# A nanobody against a Chromobacterium phage tail assembly chaperone-like protein

The starting design is a 124-residue nanobody that sits with all three binding loops (CDRs) against a phage tail assembly chaperone-like domain-containing protein from Chromobacterium. All structures and outcomes here are computed from predicted interfaces, not measured.

Target sequence: MPFYQDKSGAIHFLSDSDIDNGGEKYLPSNCTKITDAQAAAIQNPQPTSSQLAEKARLQRDNFLVATQWLVQRHRDQIEIGAATTLSADQFKELQTYRQALRDVPAQNGFPASITWPAVPACAQEVE

Starting design: QVQLVESGGGLVQAGDSLTLSCAASGRTSSILVMGWFRQHPGKEREFVASILALSDNTYYADSVKGRFTISRDDVKNMVYLQMNSLKPEDTAVYYCAAKLGLLRPSFREAYGYWGQGTQVTVSS

The predicted pose of the binder on its target:
């Protein structure tokens, strides 16, 4: 099924039935026939390296924000001498995870290839 | 500011496979967990599966473990539920859901965003 691109860059689609019934006459002037792959690329452009980096940092920051309360609770509990909800080993695992998040932009493949650290179980629901 | 649209439901025979899709739009970078829930006739929604963004962490209800697989495509902002070896007991409306926090990924009330649902019917 052919796609067409007009002078303004807009994409038009004609079915095989439309073509059989002379539908090309109703296209805007100076349309160029394009492949399905070309139409998909125009409608869904690949992100730039800068856009990928921005998205990755935003996602990384959202995970840092989502886990910050666990850090604060542990420190508050220690400060008042209360039993901590996280064990010392769990808290170390949490902070190691959070540091791996901060280090994501330093990865060799960043931003095109990212290895996200695994989320520790202590940051997730336990029923 | 997050919208979820399910697709892929339908009528199938027992033993068949079906893939549900969920397209997320809006502020998708804020989503930390995506999940699937289902509602059997006359019952409340129950957890089916969930997946954390940016990781391989997945959770499944016992009733679907080994038969259903949740996956994601972070580029397309899609979440999929591959349902294999379907049984009449799997007949339900399936809902895609999203949450902005990491806690309680299997807890219905922790999810703030929901799709409209897609019907899955498994005939014997």
């Amino acid at each position: 099924m052919p796609f067409y691109q007009d002078k303004s860059g807009a994409i038009h689609f004609l079915s095989d039935s439309d073509i059989d019934n002379g539908g090309e006459k109703y296209l805007p002037s100076n349309c160029t026939k394009i492949t399905d792959a070309q139409a998909a690329a125009i409608q869904n452009p690949q992100p730039t390296s800068s856009q990928l980096a921005e998205k990755a940092r935003l996602q990384r920051d959202n995970f840092l924000v989502a886990t910050q309360w666990l850090v604060q609770r542990h420190r508050d509990q220690i400060e008042i001498g209360a039993a901590t909800t996280l064990s010392a080993d769990q808290f170390k695992e949490l902070q190691t995870y959070r540091q791996a998040l901060r280090d994501v932009p330093a990865q060799n493949g960043f931003p095109a290839s990212i290895t996200w650290p695994a989320v520790p179980a202590c940051a997730q629901e336990v029923e | 500011q997050v919208q979820l649209v399910e697709s892929g439901g339908g009528l199938v025979q027992a033993g068949d496979s079906l893939t549900l899709s969920c397209a997320a739009s809006g502020r998708t970078s804020s989503i930390l967990v995506m999940g699937w829930f289902r509602q059997h006739p006359g019952k409340e929604r129950e957890f089916v599966a969930s997946i954390l963004a940016l990781s391989d962490n997945t959770y499944y209800a016992d009733s679907v473990k080994g038969r259903f697989t949740i996956s994601r495509d972070d580029v397309k902002n899609m979440v999929y539920l591959q349902m294999n070896s379907l049984k009449p007991e799997d007949t339900a409306v399936y809902y895609c859901a999203a949450k902005l926090g990491l806690l309680r990924p299997s807890f219905r009330e922790a999810y703030g965003y929901w799709g409209q649902g897609t019907q899955v019917t498994v005939s014997s």

Numbering runs sequentially along each chain, without an antibody scheme. The binder's L32, A53, L54 and L102 gather around F63 on a target helix, and binder L103 lies against target W69 and Q124. Near the target's C-terminus, binder L52 rests on V119 and Q124, while binder N57 and Y59 hydrogen-bond to Q124. Backbone hydrogen bonds link binder S29 to target N62 and binder D74 to target K55.

Every replacement is in the binder. Each variant is made from, and compared with, the current lead, meaning the best design so far.

## CDR1, CDR3 and their neighbours

S29G removes the serine that has a backbone hydrogen bond with target N62, and R104Y changes a CDR3 residue with no lasting contact. Does the pair improve predicted binding?

Result: No, it is predicted to bind worse. No reliable pose emerges, so contacts cannot show which replacement is responsible.

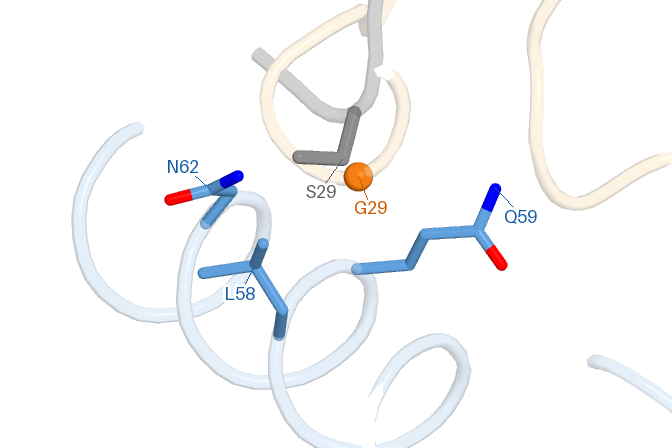
S29G beside target L58, Q59 and N62, with the old side chain gray, the new one orange and target residues blue. Only one of the repeated predictions is pictured each time, with dashes for its possible hydrogen bonds; the discussion ignores those that don't recur across predictions.

In CDR1, S30N replaces a serine that grazes target N62, and L32K a leucine resting on target F63. Does modelled binding get worse or better?

Result: Worse, most likely. The binder cannot be placed with confidence. A charged lysine plausibly suits the aromatic ring poorly, though S30N may contribute.

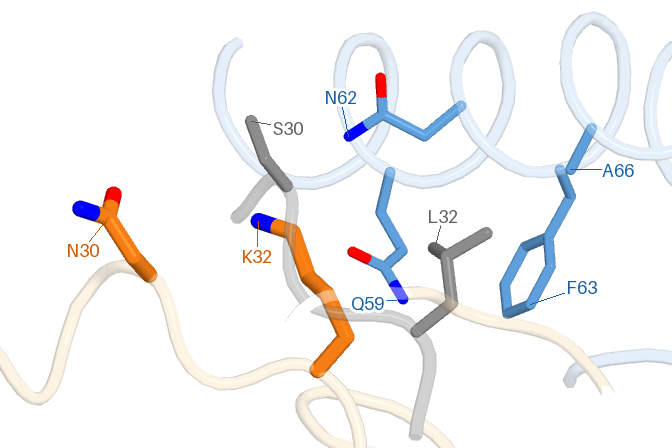
L32K and S30N near target Q59, N62, F63 and A66.

Y59F removes the hydroxyl from a tyrosine hydrogen-bonded to target Q124, while L103N replaces the leucine against target W69 and Q124. How does this variant fare against the current lead?

Result: It fares about equally in the prediction and is not kept. F59 only brushes Q124, and N103 skims target Q124, E125 and E127. The contacts do not explain why this loosening costs so little.

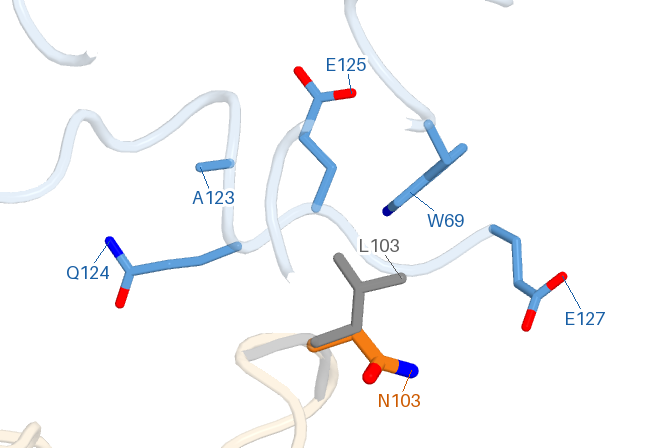
L103N near target W69, Q124, E125 and E127.

L103R puts a positive charge where leucine meets target W69 and Q124, and S106N changes a CDR3 serine with no steady partner. If the budget covers only improvements, does this variant qualify?

Result: It qualifies; predicted binding goes up, and it becomes the current lead. R103 still lies on W69 and adds a salt bridge to target E125, while N106 hydrogen-bonds to the backbone of target E127. Binder Y59 gains packing on target Q124 and V126, and binder P105 on V126. Arginine seems suited to an aromatic ring with an acid nearby, but neither replacement can take sole credit.

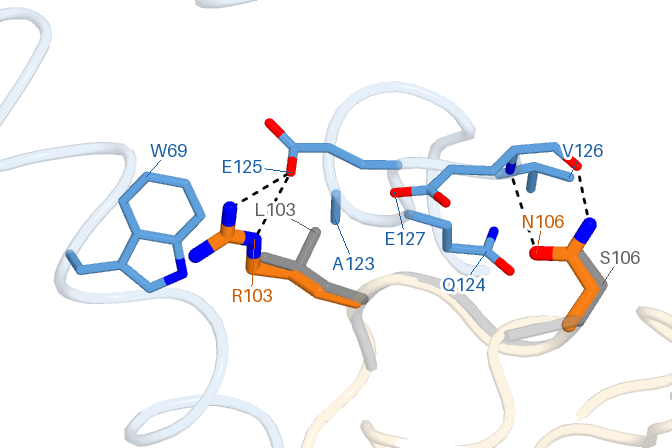
L103R and S106N near target W69, Q124, E125, V126 and E127.

## The target helix around N62 and F63

S29G now comes alone, at the CDR1 position with the backbone hydrogen bond to target N62. Is it an upgrade or a downgrade?

Result: A predicted downgrade. G29 loses the bond and merely grazes target Q59 and N62. Glycine's flexibility probably lets the loop drift, so even a backbone bond can depend on the side chain.

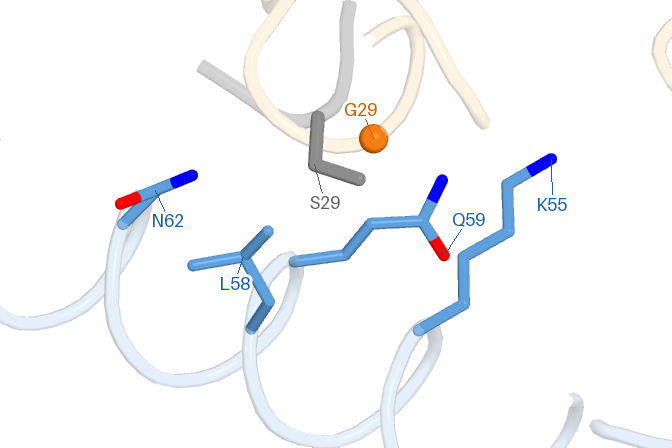
S29G near target K55, L58, Q59 and N62.

L32F swaps the CDR1 leucine on target F63 for a larger, aromatic residue. Does it make the binder bind better?

Result: No, computed binding is worse. F32 reaches target N62, F63 and A66, and binder N77 gains a hydrogen bond to target K55. However, binder L102 trades target A66 for V119, suggesting that the ring crowds its neighbour. More contact need not mean a better fit.

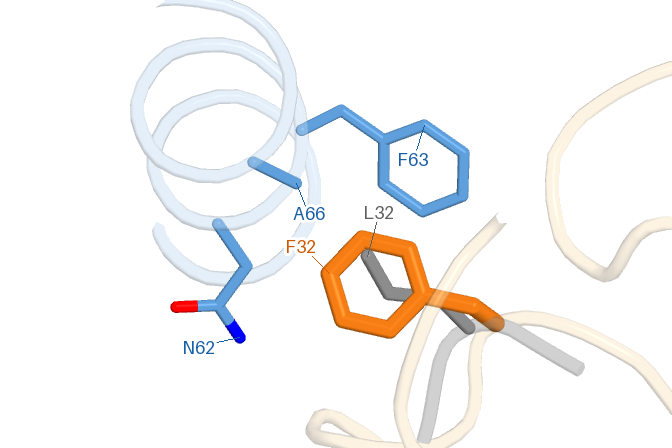
L32F near target N62, F63 and A66.

In CDR3, L102S replaces the leucine on target F63 and A66, and R103W the arginine that meets target W69 and E125. Should binding be expected to get worse or better?

Result: Far worse, most likely, with no dependable pose. Serine offers little hydrophobic surface and tryptophan cannot form a salt bridge, so either loss could matter.

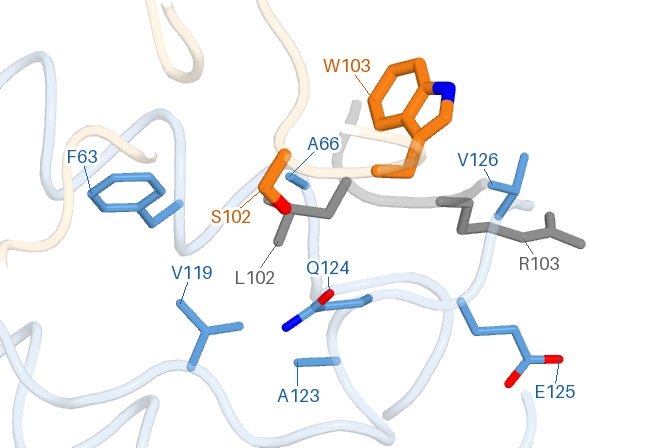
R103W and L102S near target F63, A66, Q124 and E125.

## CDR2 and the target loop at V119

N57Q lengthens by one carbon an amide side chain that, in the current lead, only skims target V119 and Q124. How does this variant fare?

Result: It fares far better in the prediction and becomes the current lead. Q57 settles against target A118 and V119 and hydrogen-bonds to the V119 backbone. The extra length apparently brings the amide within reach of the loop's main chain.

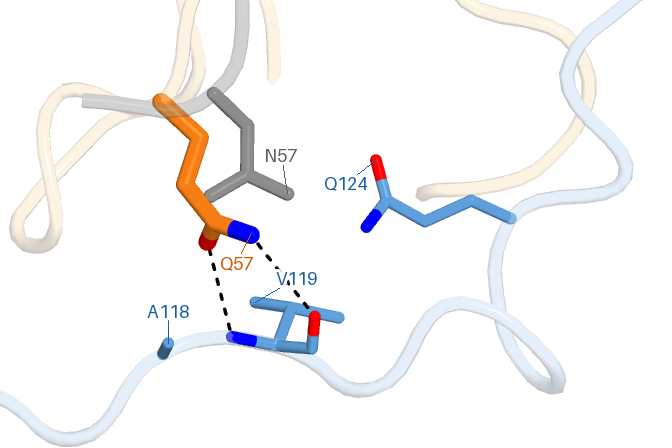
N57Q near target A118, V119 and Q124.

L52A shortens the leucine on target V119. Y59R replaces a tyrosine that hydrogen-bonds to target Q124 and lies against it and V126. Does the pair qualify as an improvement?

Result: It doesn't; predicted binding falls sharply, and the pose is uncertain. Lost hydrophobic cover is a plausible cause, but the two effects cannot be separated here.

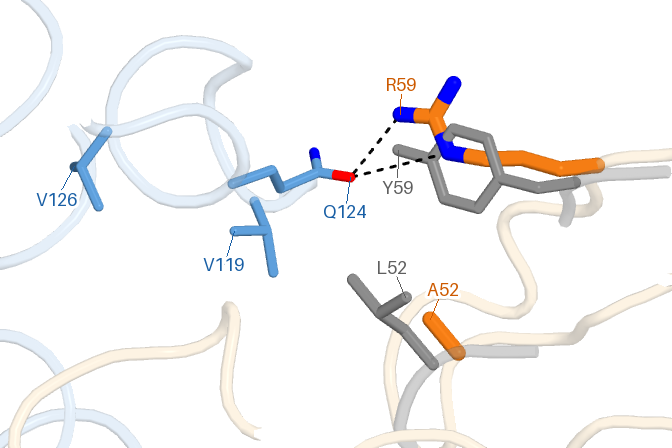
Y59R and L52A near target V119, Q124 and V126.

L52G alone removes the side chain resting on target V119. Is that an upgrade or a downgrade?

Result: A large predicted downgrade, again without a reliable pose. Leucine probably supplies important nonpolar packing, and glycine may also loosen CDR2.

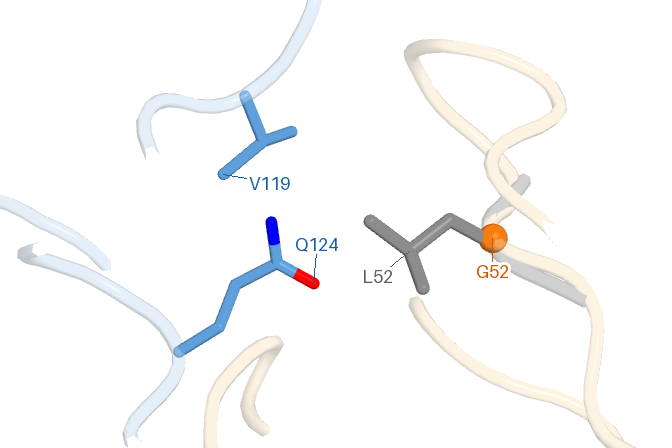
L52G, laid onto the earlier design's pose, near target V119 and Q124.

## Target Q124 and the periphery

S29D replaces a serine that now rests on target L58 as well as bonding to N62. P105R replaces a CDR3 proline against target Q124 and V126. Do they make the binder bind better?

Result: Yes, predicted binding goes up, and both pass into the current lead. D29 keeps the backbone hydrogen bond but not the L58 contact. R105 lies against Q124 and hydrogen-bonds to it, although both it and binder Y59 lose V126. The new bond may explain the gain, but S29D could share the credit.

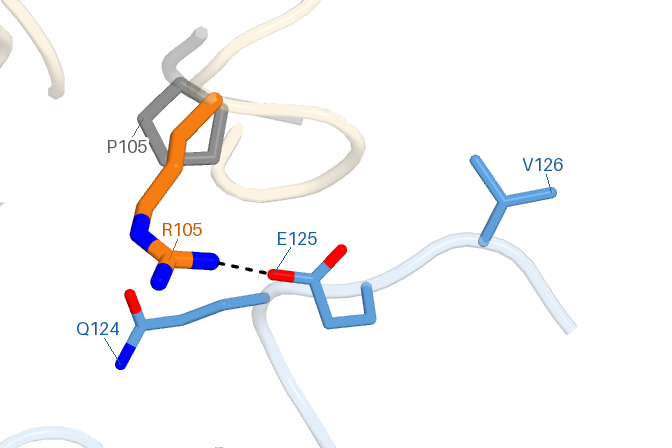
P105R near target Q124, E125 and V126.

A110S adds a hydroxyl to a CDR3 residue with no lasting target contact. Does modelled binding get worse or better?

Result: Most likely neither, and the current lead stays. Serine finds no steady partner either, which probably explains the indifference.

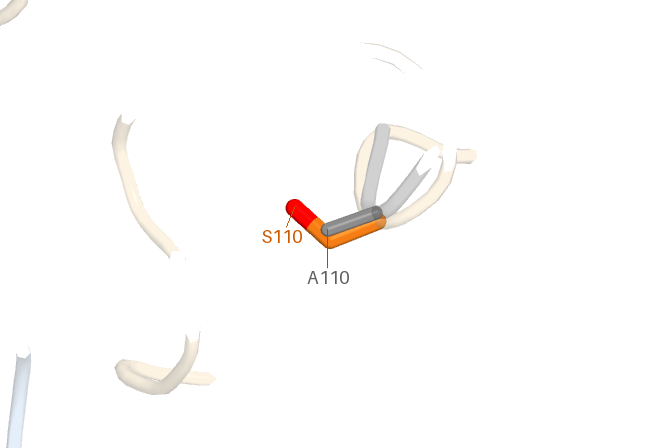
A110S, with no target residue close enough to draw.

Y59I replaces the tyrosine that lies against and hydrogen-bonds to target Q124, together with A110S away from the interface. How does the pair fare?

Result: It is predicted to fare about equally and is not kept. I59 gives up Q124 for packing on target V126, perhaps a fair exchange, while S110 remains unengaged.

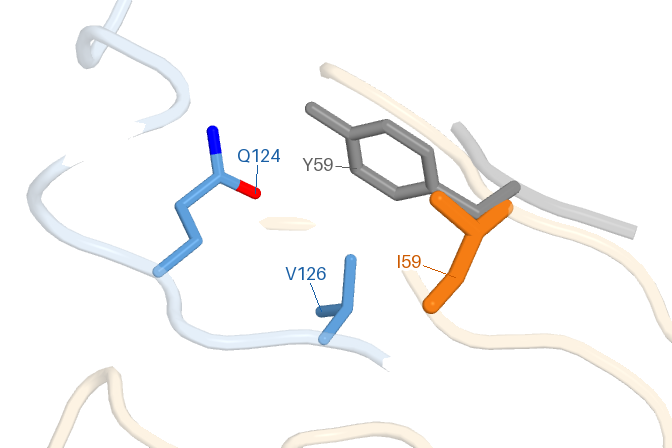
Y59I near target Q124 and V126.

Y59I now comes by itself, removing the same tyrosine from target Q124. Would it qualify for a budget reserved for improvements?

Result: It wouldn't; predicted binding goes down. This time I59 makes no steady contact, so nothing appears to offset the loss of Q124. The contacts leave unclear why it reaches target V126 only alongside A110S.

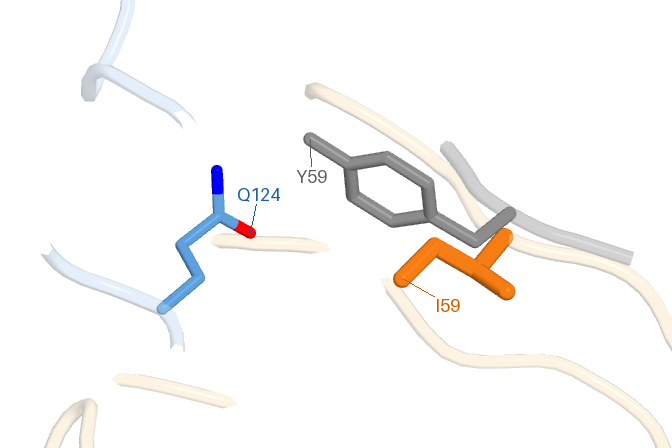
Y59I near target Q124.

## Around target F63, W69 and the C-terminus

L32G removes one leucine from target F63, and L102I reshapes another that meets target F63 and A66. Is this an upgrade or a downgrade?

Result: A large downgrade in the prediction. G32 scarcely reaches F63, while I102 keeps F63 but exchanges A66 for target A123. Uncovering the ring is a likely cost, though isoleucine's different branching may also hurt.

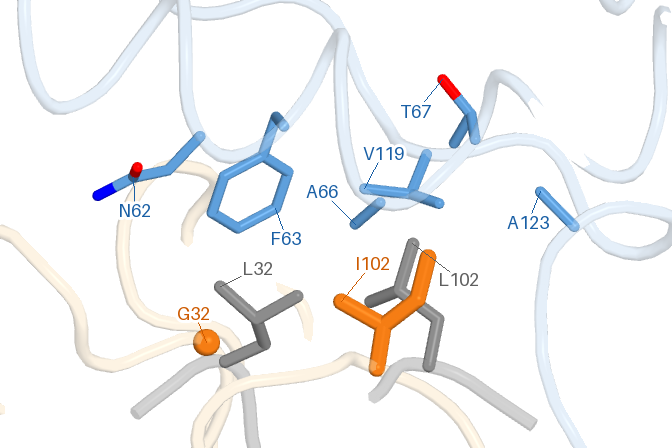
L102I and L32G near target F63, A66 and A123.

R105Y puts a ring in place of the arginine that rests on and hydrogen-bonds to target Q124. Does it improve binding?

Result: No, it is expected to bind worse. Y105 lies against target Q124 and V126 without the hydrogen bond. Elsewhere, a salt bridge that binder D74 makes with target K55 in the current lead disappears. As with proline here, packing alone seems less useful than packing with a polar bond.

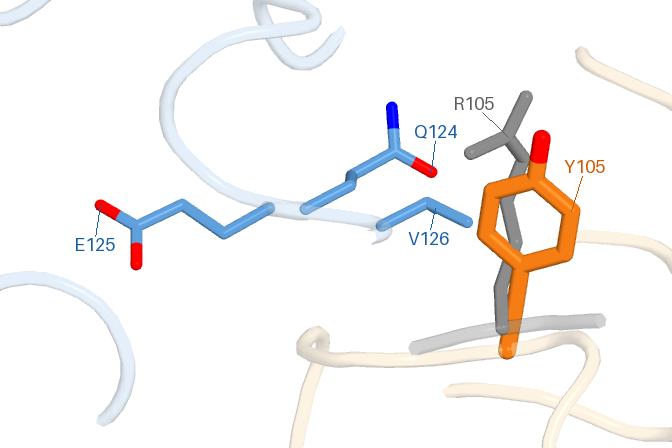
R105Y near target Q124, E125 and V126.

S55W enlarges a CDR2 serine that skims the target loop from W116 to V119. R103Y replaces an arginine whose steady contact is now just target W69. Does modelled binding get worse or better?

Result: Far worse, most likely. W55 meets target T115, W116 and A118, and Y103 meets target W69 and E125, but binder D74 loses its salt bridge to target K55. The added bulk may shift the binder, or the lost positive charge near E125 may matter.

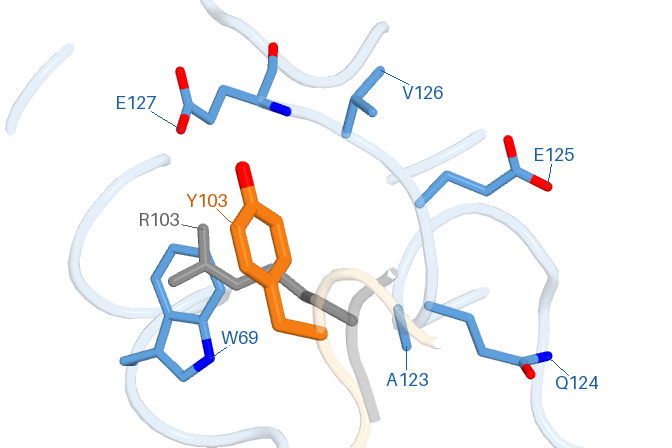
R103Y near target W69, Q124 and E125.

V33T in CDR1 and A110S in CDR3 introduce hydroxyls at positions with no steady target contact. How does this variant fare against the current lead?

Result: It fares about equally in the prediction and is not kept. Neither new residue engages the target, so these modest changes probably leave the interface undisturbed.

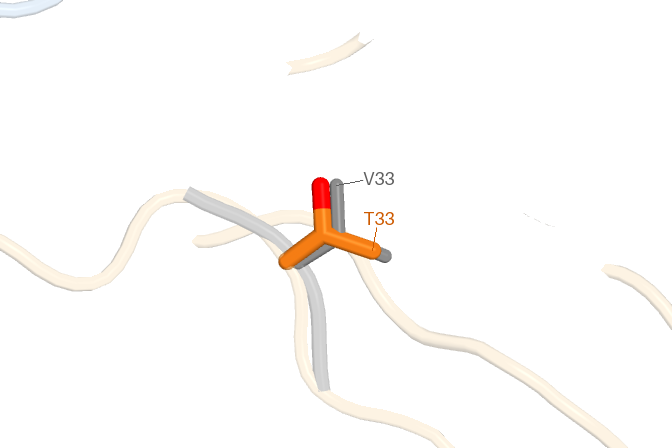
V33T, with no target residue close enough to draw.

## The whole interface

The best design overall carries S29D, N57Q, L103R, P105R and S106N. It is predicted to bind far better than the starting design, with a confidently modelled interface.

Final design: QVQLVESGGGLVQAGDSLTLSCAASGRTDSILVMGWFRQHPGKEREFVASILALSDQTYYADSVKGRFTISRDDVKNMVYLQMNSLKPEDTAVYYCAAKLGLRRRNFREAYGYWGQGTQVTVSS

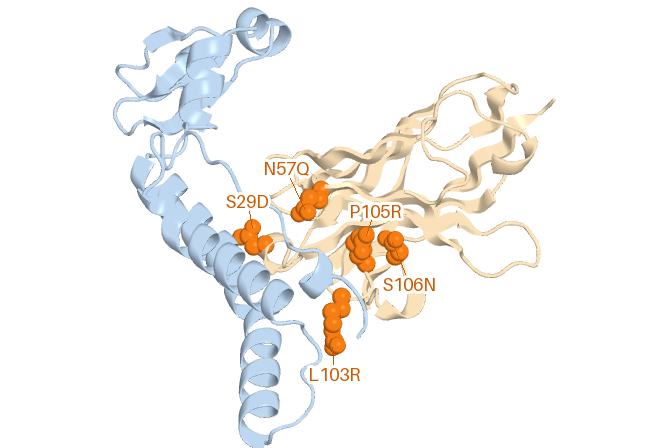
The final complex, with the target pale blue, the binder pale orange and side chains that differ from the start as orange spheres.

The predictions favor a hydrophobic centre, with binder L32, A53, L54 and L102 around target F63 and binder L52 on target V119. Leucine is preferred over everything tried at binder positions 32, 52 and 102, though 102 is never changed alone.

Around that centre, they favor long polar side chains that also pack. The clearest case is binder Q57, which reaches the backbone of target V119. Arginine suits binder position 105, against target Q124, and appears to suit 103, against target W69, although the evidence for 103 comes from pairs and its salt bridge does not persist. Target Q124 is further held by binder Y59 and the backbone of binder R104, while binder D29 and D74 secure target N62 and K55 respectively.

The predictions argue against glycine at binder positions 29 and 52, an aromatic ring at 32 or 105, and isoleucine alone at 59. Paired replacements also cast doubt on lysine or glycine at 32 and on bulky rings at 55 and 103. Small changes at 33 and 110, which lack steady target contact, offer no predicted gain.